# Fitting a nanobody to a helix and a loop of a UPF0102 protein

The surface this nanobody covers has two parts: a helical stretch, where arginines sit among nonpolar side chains and a tyrosine, and a loop that presents an arginine of its own. Both belong to the target, UPF0102 protein DDW89_05570 from Gammaproteobacteria. Every structure and every effect on binding described here comes from computation, not measurement.

Target sequence: MSGSGAQAEDIALEHLLGRGLQLITRNYRCRGGEIDLIMSDKQILVFIEVRHRTRTDFGTPEATVSHSKRRRLVLAARTYLYTHLMYAARPMRFDVLAIQGPLLERRIRWVQNAFASDE

Starting nanobody (VHH): EVQLVESGGGTVQPGGSLRLSCEVSGTNFRIINMGWDRQAPGKQRELVATIFKDGYIYYADSVKGRFAISRDKDKNTVYLEMNNLKPEDTAVYYCDVLYRDLVTGRFVHSWGQGTQVTVSS

In silico complex, binder last:
Amino acid sequence: MSGSGAQAEDIALEHLLGRGLQLITRNYRCRGGEIDLIMSDKQILVFIEVRHRTRTDFGTPEATVSHSKRRRLVLAARTYLYTHLMYAARPMRFDVLAIQGPLLERRIRWVQNAFASDE
Amino acid sequence: EVQLVESGGGTVQPGGSLRLSCEVSGTNFRIINMGWDRQAPGKQRELVATIFKDGYIYYADSVKGRFAISRDKDKNTVYLEMNNLKPEDTAVYYCDVLYRDLVTGRFVHSWGQGTQVTVSS
């Protein structure tokens, strides 16, 4: 998998590994949804959406996830939990890893608990 | 291993309603979720709605507020009530199921043969 999307995911993964998270899987796909990174933060199962914008404006990296994308992420996460029973009892959260600017001069914003599974 | 039988398709005018149903039968399986996909001519198949065994429901943006999915737990049957139908809803609608095959332990997606829904002016 090549291209700027794959490079952005690599950057996100390296950042989160450096913050102490452990990788479980990447690019999980199911019917109707996908999750860029699934990681653990100690006992917490973390579903991560990686967002990349190449524009270099003055603002903070955009971490907002549309309502439609949130629902697809919840669909995918729920499918993952039902098909990977070893994680079924773990607490979970949804994070966004936002990257702004050219990948060589990027700014990174990590938003923990960016949204709840019921929203 | 499992069989999916759809029914309820047909032709209606814009603004009309239809109710699709799908019965899942077979042995040695456990349903995770059930739902509906659709495929219009020349288009890719898209997920329309899914209902999980615990009641969690997903709808595609294009149908939210107009379609309602439900299930009958006693008969492994899923329904799709389609209201305020538009020409854009014209497609073959496929019942889909994600289940665990209890003999092999594998998780399997299966689709039915489809039922035609046509919305014509």
């Amino acid at each position: 998998m090549s291209g700027s999307g794959a490079q952005a995911e690599d950057i996100a993964l390296e950042h989160l590994l450096g913050r102490g998270l452990q990788l479980i899987t990447r690019n999980y796909r199911c019917r109707g949804g996908e999750i860029d990174l699934i990681m653990s933060d100690k006992q917490i199962l973390v579903f991560i959406e990686v967002r990349h914008r190449t524009r270099t404006d003055f603002g903070t990296p955009e971490a907002t996830v549309s309502h439609s994308k949130r629902r697809r992420l919840v669909l995918a996460a729920r499918t993952y939990l039902y098909t990977h029973l070893m994680y079924a009892a773990r607490p979970m959260r949804f994070d966004v890893l936002a990257i702004q600017g050219p990948l060589l001069e990027r700014r990174i914003r990590w938003v923990q608990n960016a949204f709840a599974s019921d929203e | 291993e499992v069989q999916l039988v759809e029914s309820g398709g047909g032709t209606v005018q814009p603004g009309g309603s239809l109710r699709l149903s799908c019965e899942v039968s077979g042995t040695n399986f456990r349903i995770i979720n059930m739902g509906w996909d659709r495929q219009a001519p020349g288009k890719q198949r898209e997920l329309v709605a899914t209902i999980f065994k615990d009641g969690y429901i997903y709808y595609a943006d294009s149908v939210k507020g107009r379609f309602a999915i439900s299930r009958d737990k006693d008969k492994n049957t899923v329904y799709l009530e389609m209201n305020n139908l538009k020409p854009e809803d014209t497609a073959v609608y496929y019942c889909d199921v994600l289940y665990r095959d209890l003999v092999t332990g594998r998780f399997v997606h299966s689709w039915g043969q489809g039922t035609q829904v046509t919305v014509s002016s």

Residues are numbered sequentially along each chain, not by an antibody scheme.

In the starting model, the binder's CDR2 lies along the helix. Binder Y58 rests against target R71, R72 and L75, binder Y56 against target V74 and R78, and binder F52 across target L75, R78, T79 and Y82. Binder I32 from CDR1 and F107 from CDR3 meet target Y82 and T83, respectively. On the loop, target R31 forms a salt bridge with binder D37 and lies against binder L47, H109 and W111.

Each variant is made from, and compared with, the working design: the best sequence up to that point.

## CDR2 and the middle of the helix

Y56W is predicted to diminish binding sharply. The binder's tyrosine lies against target V74 and R78, but with tryptophan in its place the model cannot settle on a reliable arrangement of the complex. The larger ring may be hard to accommodate in this sequence, though there are no dependable new contacts to check that idea against. The starting sequence remains the working design.

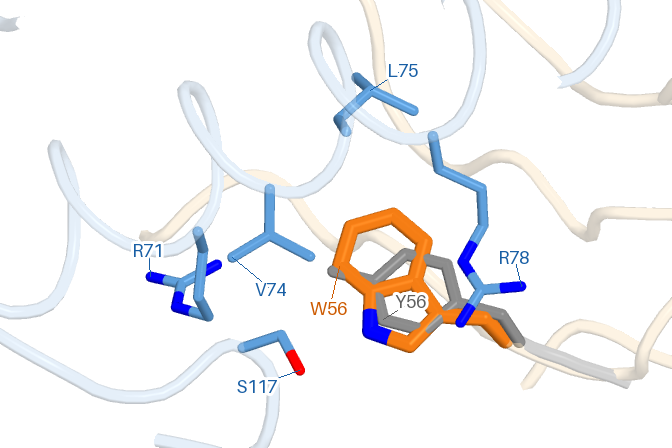
Y56W near target R71, V74, L75 and R78, with the variant laid onto the earlier design's pose, the old side chain in gray, the new one in orange and target residues in blue. These views use one predicted model apiece and draw its polar contacts as dashes; the discussion ignores those that don't recur across predictions.

With D54N, predicted binding diminishes. Binder D54 forms a salt bridge with target R78 and a hydrogen bond to target Y82. Asparagine, nearly the same shape but uncharged, keeps the hydrogen bond and rests against that tyrosine while losing the salt bridge. The negative charge therefore seems to be what is missed, and the aspartate stays.

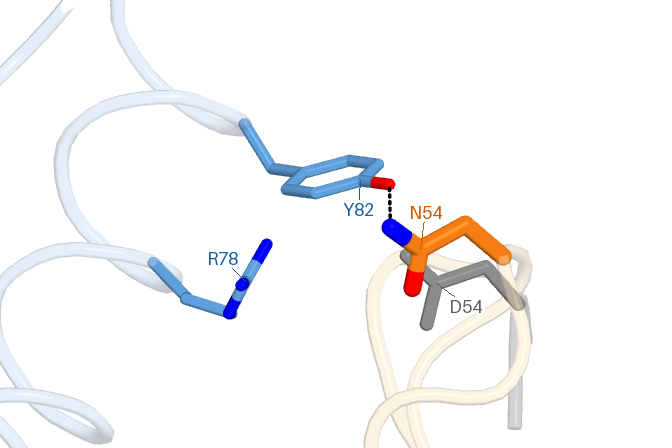
D54N beside target R78 and Y82.

## The CDR loops along the helix

The double substitution L98V/R100I is predicted to diminish binding by a wide margin. Both CDR3 residues are peripheral: binder L98 grazes target T79 and T83, and binder R100 only just reaches target L85. The variant has no trustworthy docked structure, which such light contacts do little to explain. A change in the shape of CDR3 is possible, but the effect cannot be assigned to either substitution, and neither is kept.

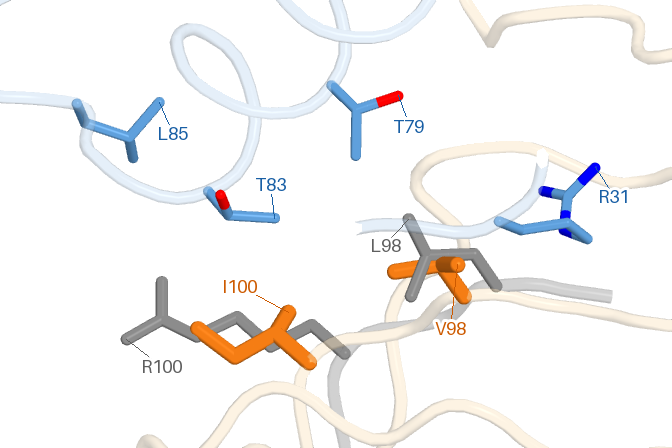
L98V/R100I with target R31, T79, T83 and L85.

N33E/Y58D leaves predicted binding about the same. The nanobody, however, sits differently on the target. Binder N33 only brushes target T79, whereas E33 lies against target V74 and forms a salt bridge with target R78. At binder position 58, aspartate keeps the contact with target L75 but gives up the ring's contacts with target R71 and R72. Gains and losses may cancel in the new pose, and with no net advantage the working design is unchanged.

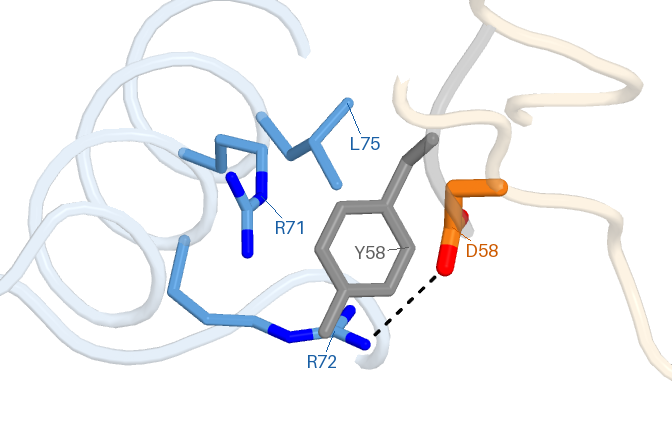
Y58D with target R71, R72 and L75.

For D54V/F107E, the prediction is greatly diminished binding. Valine at binder position 54 touches target Y82, but it can neither hydrogen bond to it nor pair with target R78. Binder E107 still meets target T83, as the phenylalanine does, while binder I32 loses its contact with target Y82. The missing salt bridge echoes D54N, although either substitution could contribute to the larger drop. Both are set aside.

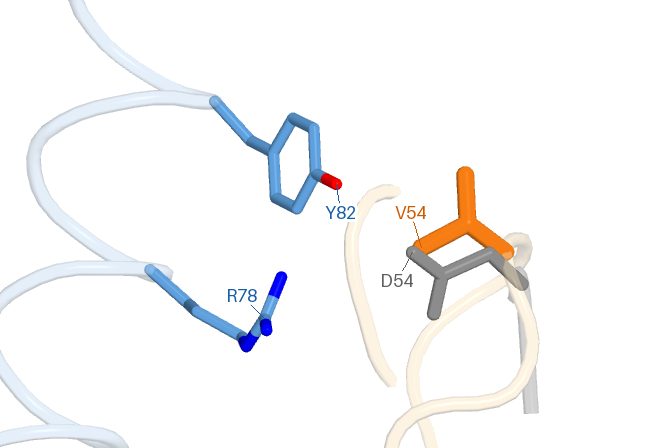
D54V next to target R78 and Y82.

## Around target R71, T83 and the R31 loop

Y59T/F107G is predicted to diminish binding. Binder position 59 hydrogen bonds to target R71 through its backbone, so the bond survives the change of side chain. Glycine at binder position 107 has no side chain to lay against target T83 and makes no lasting contact. Elsewhere, binder R100 gains a hydrogen bond to the backbone of target Y82 and a contact with target L85. These additions apparently fall short of what the pair costs, and it is dropped.

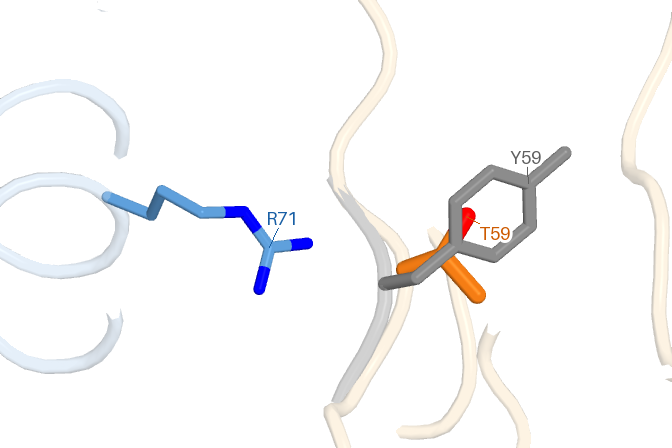
Y59T alongside target R71.

Predicted binding also diminishes with Y58N/F107A. Binder A107 still reaches target T83, but N58 touches only target L75, without the tyrosine's coverage of target R71 and R72. The backbones of binder W36 and A49 gain hydrogen bonds to target R31, and binder R100 gains one to the backbone of target Y82. Losing aromatic surface is a plausible cost, though this variant alone cannot say at which position. Neither substitution is carried forward.

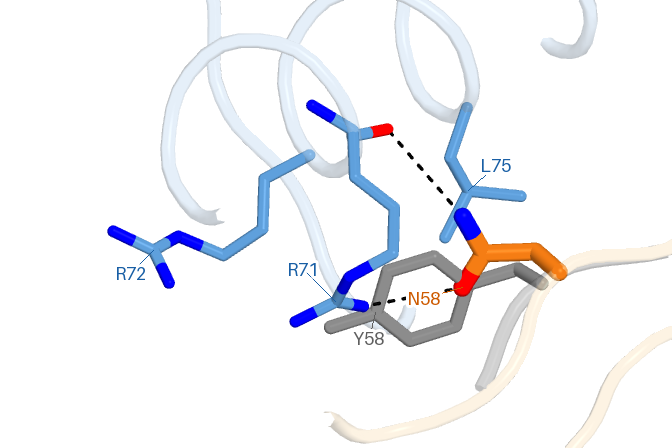
Y58N, from the Y58N/F107A variant, with target R71, R72 and L75.

On its own, Y58N is predicted to diminish binding severely. The asparagine touches target R71 and L75 and hydrogen bonds to that arginine, including its backbone. Binder T50 picks up a contact with target L75, and binder K64 no longer sits near the like charge of target R71. All this looks favorable, but the contact with target R72 is gone, and polar bonds may be a poor trade for a broad ring. Binder Y58 stays. The previous variant's milder result suggests that F107A softens the loss in this setting, for reasons the contacts leave unclear.

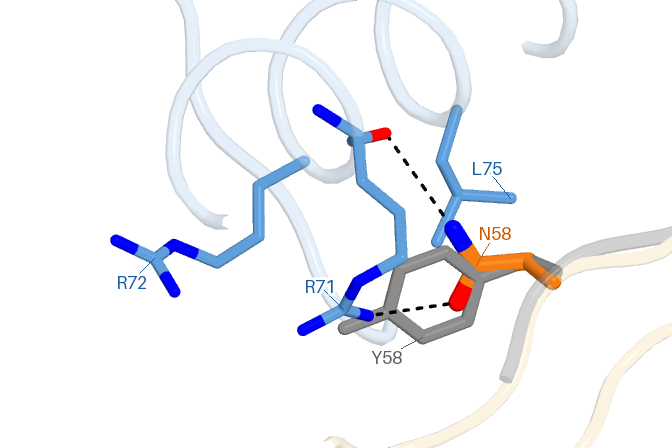
Y58N as a single substitution, with target R71, R72 and L75.

Y58F/D96E is predicted to boost binding. Phenylalanine at binder position 58 keeps the contacts with target R71, R72 and L75, so these do not need the tyrosine's hydroxyl. Binder D96 has no consistent contact with the target, whereas glutamate, one methylene longer, lies against target R31 and forms a salt bridge with it. The backbones of binder W36 and A49 also gain hydrogen bonds to that arginine.

A more completely surrounded target R31 is an appealing explanation, but the substitutions arrive together and neither can take sole credit. Both enter the working design.

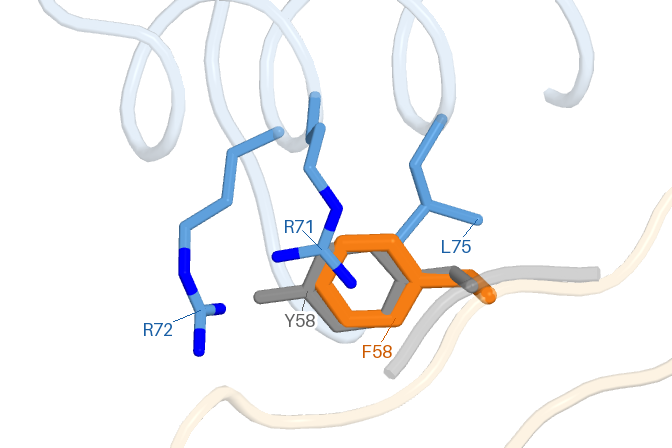
Y58F with target R71, R72 and L75.

F58T, made on this new background, greatly diminishes predicted binding. Threonine retains only the contact with target L75, which binder T50 now touches too. A flat ring can lie along the long side chains of target R71 and R72, and a short, branched residue probably cannot span that surface. The phenylalanine is retained.

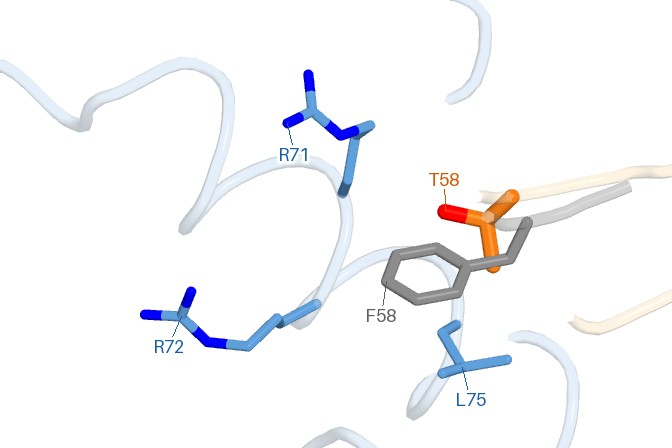
F58T with target R71, R72 and L75.

## The edge of the interface near target T79

N33A is predicted to diminish binding. Binder N33 makes only glancing contact with target T79, and alanine makes an equally faint one with target R78, yet the nanobody adopts a different pose. Direct contacts explain little here. The asparagine may help organize the binder's own surface, and it remains in the working design.

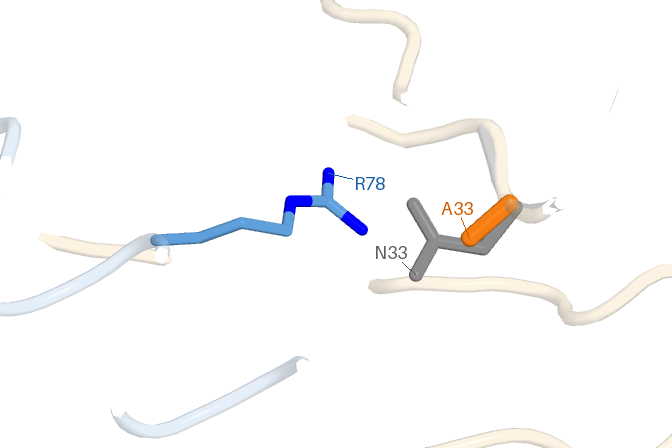
N33A near target R78, with the old binder laid onto the new pose.

With L98Q, binding is expected to diminish steeply. Glutamine skims target T79 and T83 just as leucine does. The visible difference lies elsewhere, as binder W36 and A49 lose their backbone hydrogen bonds to target R31. A nonpolar side chain at binder position 98 may help shape the site that receives this arginine. The leucine stays.

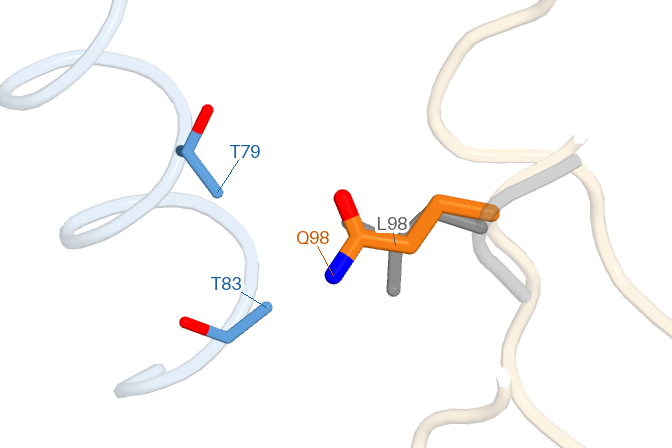
L98Q beside target T79 and T83.

## CDR2 across the helical face

T50Q/D54Q is predicted to diminish binding drastically. In the working design, binder T50 hydrogen bonds to target R31, while binder D54 pairs with target R78 and both touches and hydrogen bonds to target Y82. The variant cannot be placed on the target with any certainty. It lengthens both side chains and removes a charge, which could disturb the loop and helix contacts at once, but the two effects cannot be separated. Neither glutamine is kept.

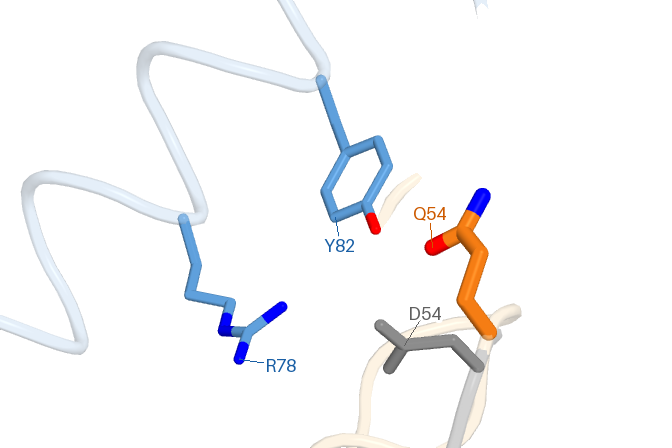
D54Q with target R78 and Y82.

F52D/F107L likewise leaves predicted binding much diminished. Binder F52 spans target L75, R78, T79 and Y82, and binder F107 rests on target T83, but neither replacement holds a stable contact. The pose shifts, and target R31 loses its contact with binder L47 and its hydrogen bonds from the backbones of binder W36 and A49. An acid near target R78 might seem attractive, yet no salt bridge forms at position 52. Losing the central ring is a likely cause, though F107L may contribute, and the pair is discarded.

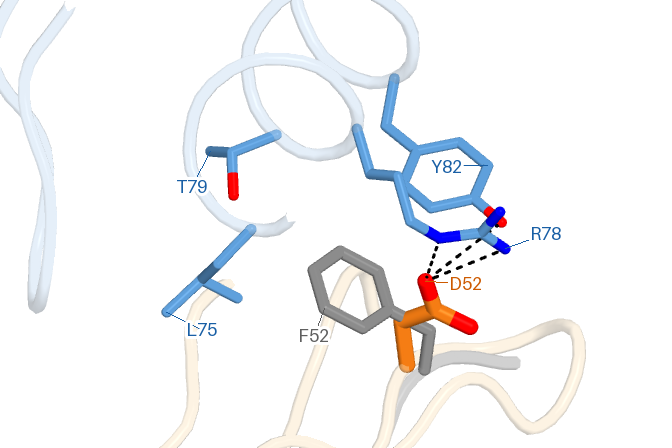
F52D with target L75, R78, T79 and Y82.

F52Y is predicted to diminish binding strongly. Tyrosine still lies against target L75, R78 and Y82, and its contact with target T79 changes from close packing to a hydrogen bond. So small a change does not readily account for so large an effect. One reading is that this site has little room for a hydroxyl, or that the new bond does not repay the cost of removing it from water. Binder F52 is kept.

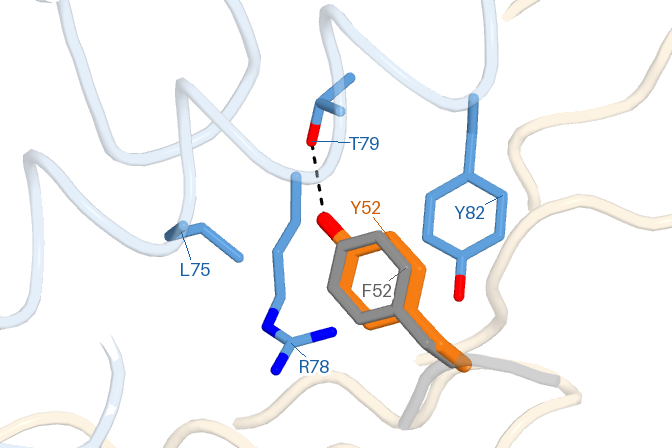
F52Y with target L75, R78, T79 and Y82.

Y56W, now made on the design carrying Y58F/D96E, is predicted to boost binding. Where tyrosine covers target V74 and R78, the larger indole extends to target R71 and L75 as well. The partners of target R71 rearrange: its hydrogen bond to the binder's backbone moves from Y59 to I57, its salt bridge with binder D61 disappears, and the positive charge of binder K64 is no longer close by.

Wider coverage and less charge repulsion may together outweigh the lost salt bridge, and W56 joins the working design. The same substitution sharply diminishes predicted binding in the starting sequence, so its value depends on Y58F, D96E or both.

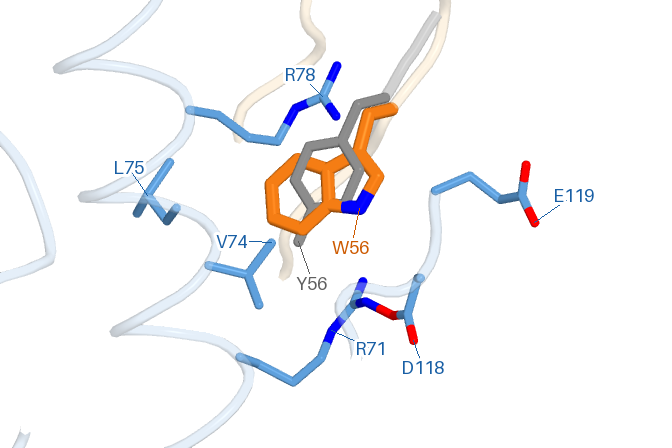
Y56W in the Y58F/D96E background, with target R71, V74, L75 and R78.

## CDR1 and CDR3 near target T79 and Y82

For N33Y, modelled binding diminishes sharply. The binder's asparagine sits just within reach of target T79, and with tyrosine there no reliable complex emerges. A bulky ring may crowd this edge, although there are no new contacts to confirm it. Since alanine also falls short, smallness alone does not seem to be the requirement. Binder N33 stays.

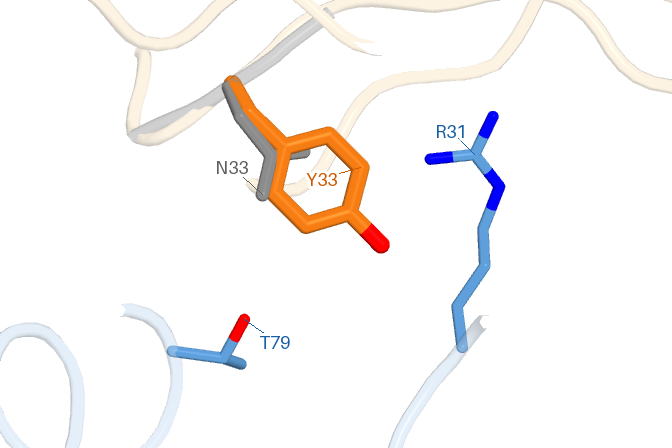
N33Y near target R31 and T79, with the variant laid onto the earlier design's pose.

I32Y is predicted to diminish binding considerably. Tyrosine meets target Y82 as isoleucine does, and binder F107 gains a contact with the same residue. However, binder F52 loses touch with target T79, and binder D54 loses its hydrogen bond to target Y82. The larger side chain appears to fit at the expense of its CDR2 neighbors, so the isoleucine is retained.

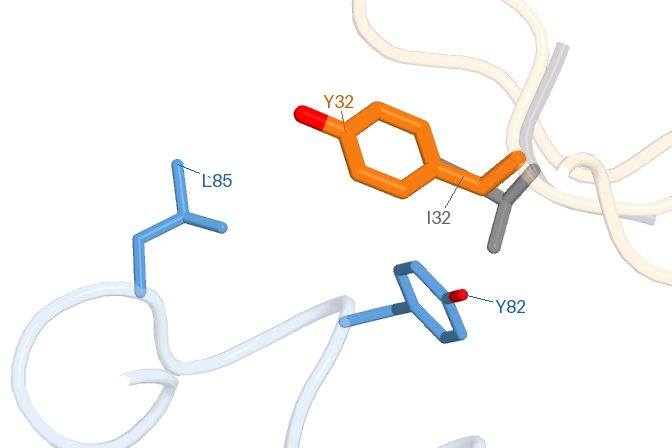
I32Y beside target Y82 and L85.

With L98N, predicted binding is greatly diminished. The leucine's light touch on target T79 and T83 gives way to no persistent contact. Target R31 also loses its packing against binder L47 and E96 and its hydrogen bond with binder T50. As with glutamine, a polar replacement loosens the surroundings of that arginine, which supports an indirect structural role for binder L98. The substitution is not adopted.

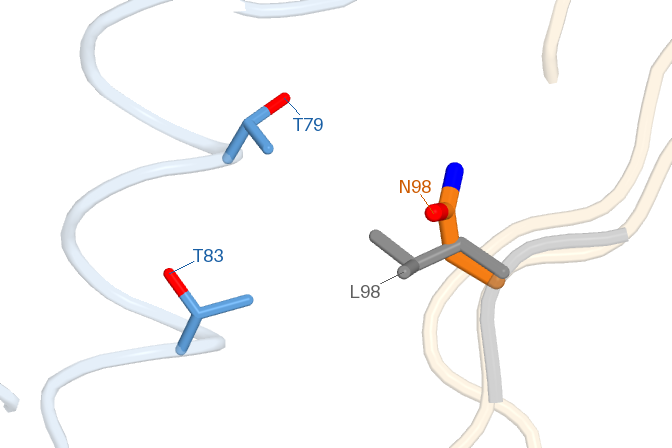
L98N beside target T79 and T83.

## The interface as a whole

The best design overall is Y56W/Y58F/D96E. Together these substitutions are predicted to boost binding over the starting nanobody, and the interface is modelled with confidence.

Final sequence: EVQLVESGGGTVQPGGSLRLSCEVSGTNFRIINMGWDRQAPGKQRELVATIFKDGWIFYADSVKGRFAISRDKDKNTVYLEMNNLKPEDTAVYYCEVLYRDLVTGRFVHSWGQGTQVTVSS

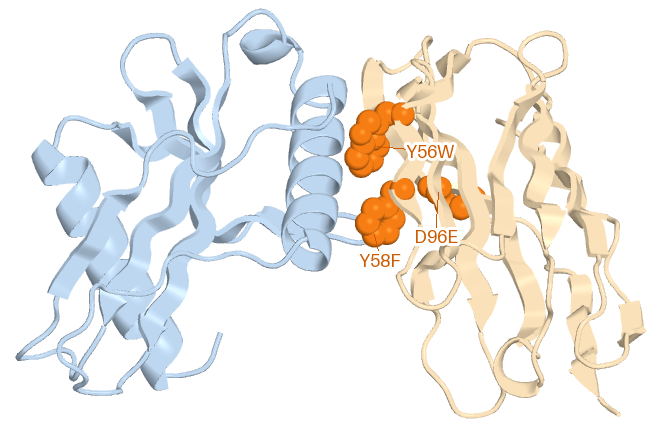
The whole final complex, with the target in pale blue, the binder in pale orange and the side chains of Y56W/Y58F/D96E as orange spheres.

Along the target helix, the predictions favor a row of aromatic side chains from CDR2. Binder position 52 does best as phenylalanine, with even tyrosine disfavored. Position 58 suits a ring across target R71, R72 and L75. Small polar residues lose ground there, apart from an aspartate that breaks even alongside N33E in a different pose. Tryptophan is favored at binder position 56 with F58 and E96 present, but not in the starting background.

The favored design also places acids where they can reach the target's arginines. Binder D54 pairs with target R78, and every variant that neutralizes it fares worse. Binder D37 and E96 pair with target R31, which is further held by hydrogen bonds from binder T50 and the backbones of W36 and A49.

At the edges, the predictions favor keeping binder I32, N33 and L98, however modest their contacts look. They argue against bulky rings at positions 32 and 33, polar side chains at 98, and trading close aromatic packing on the helix for extra hydrogen bonds.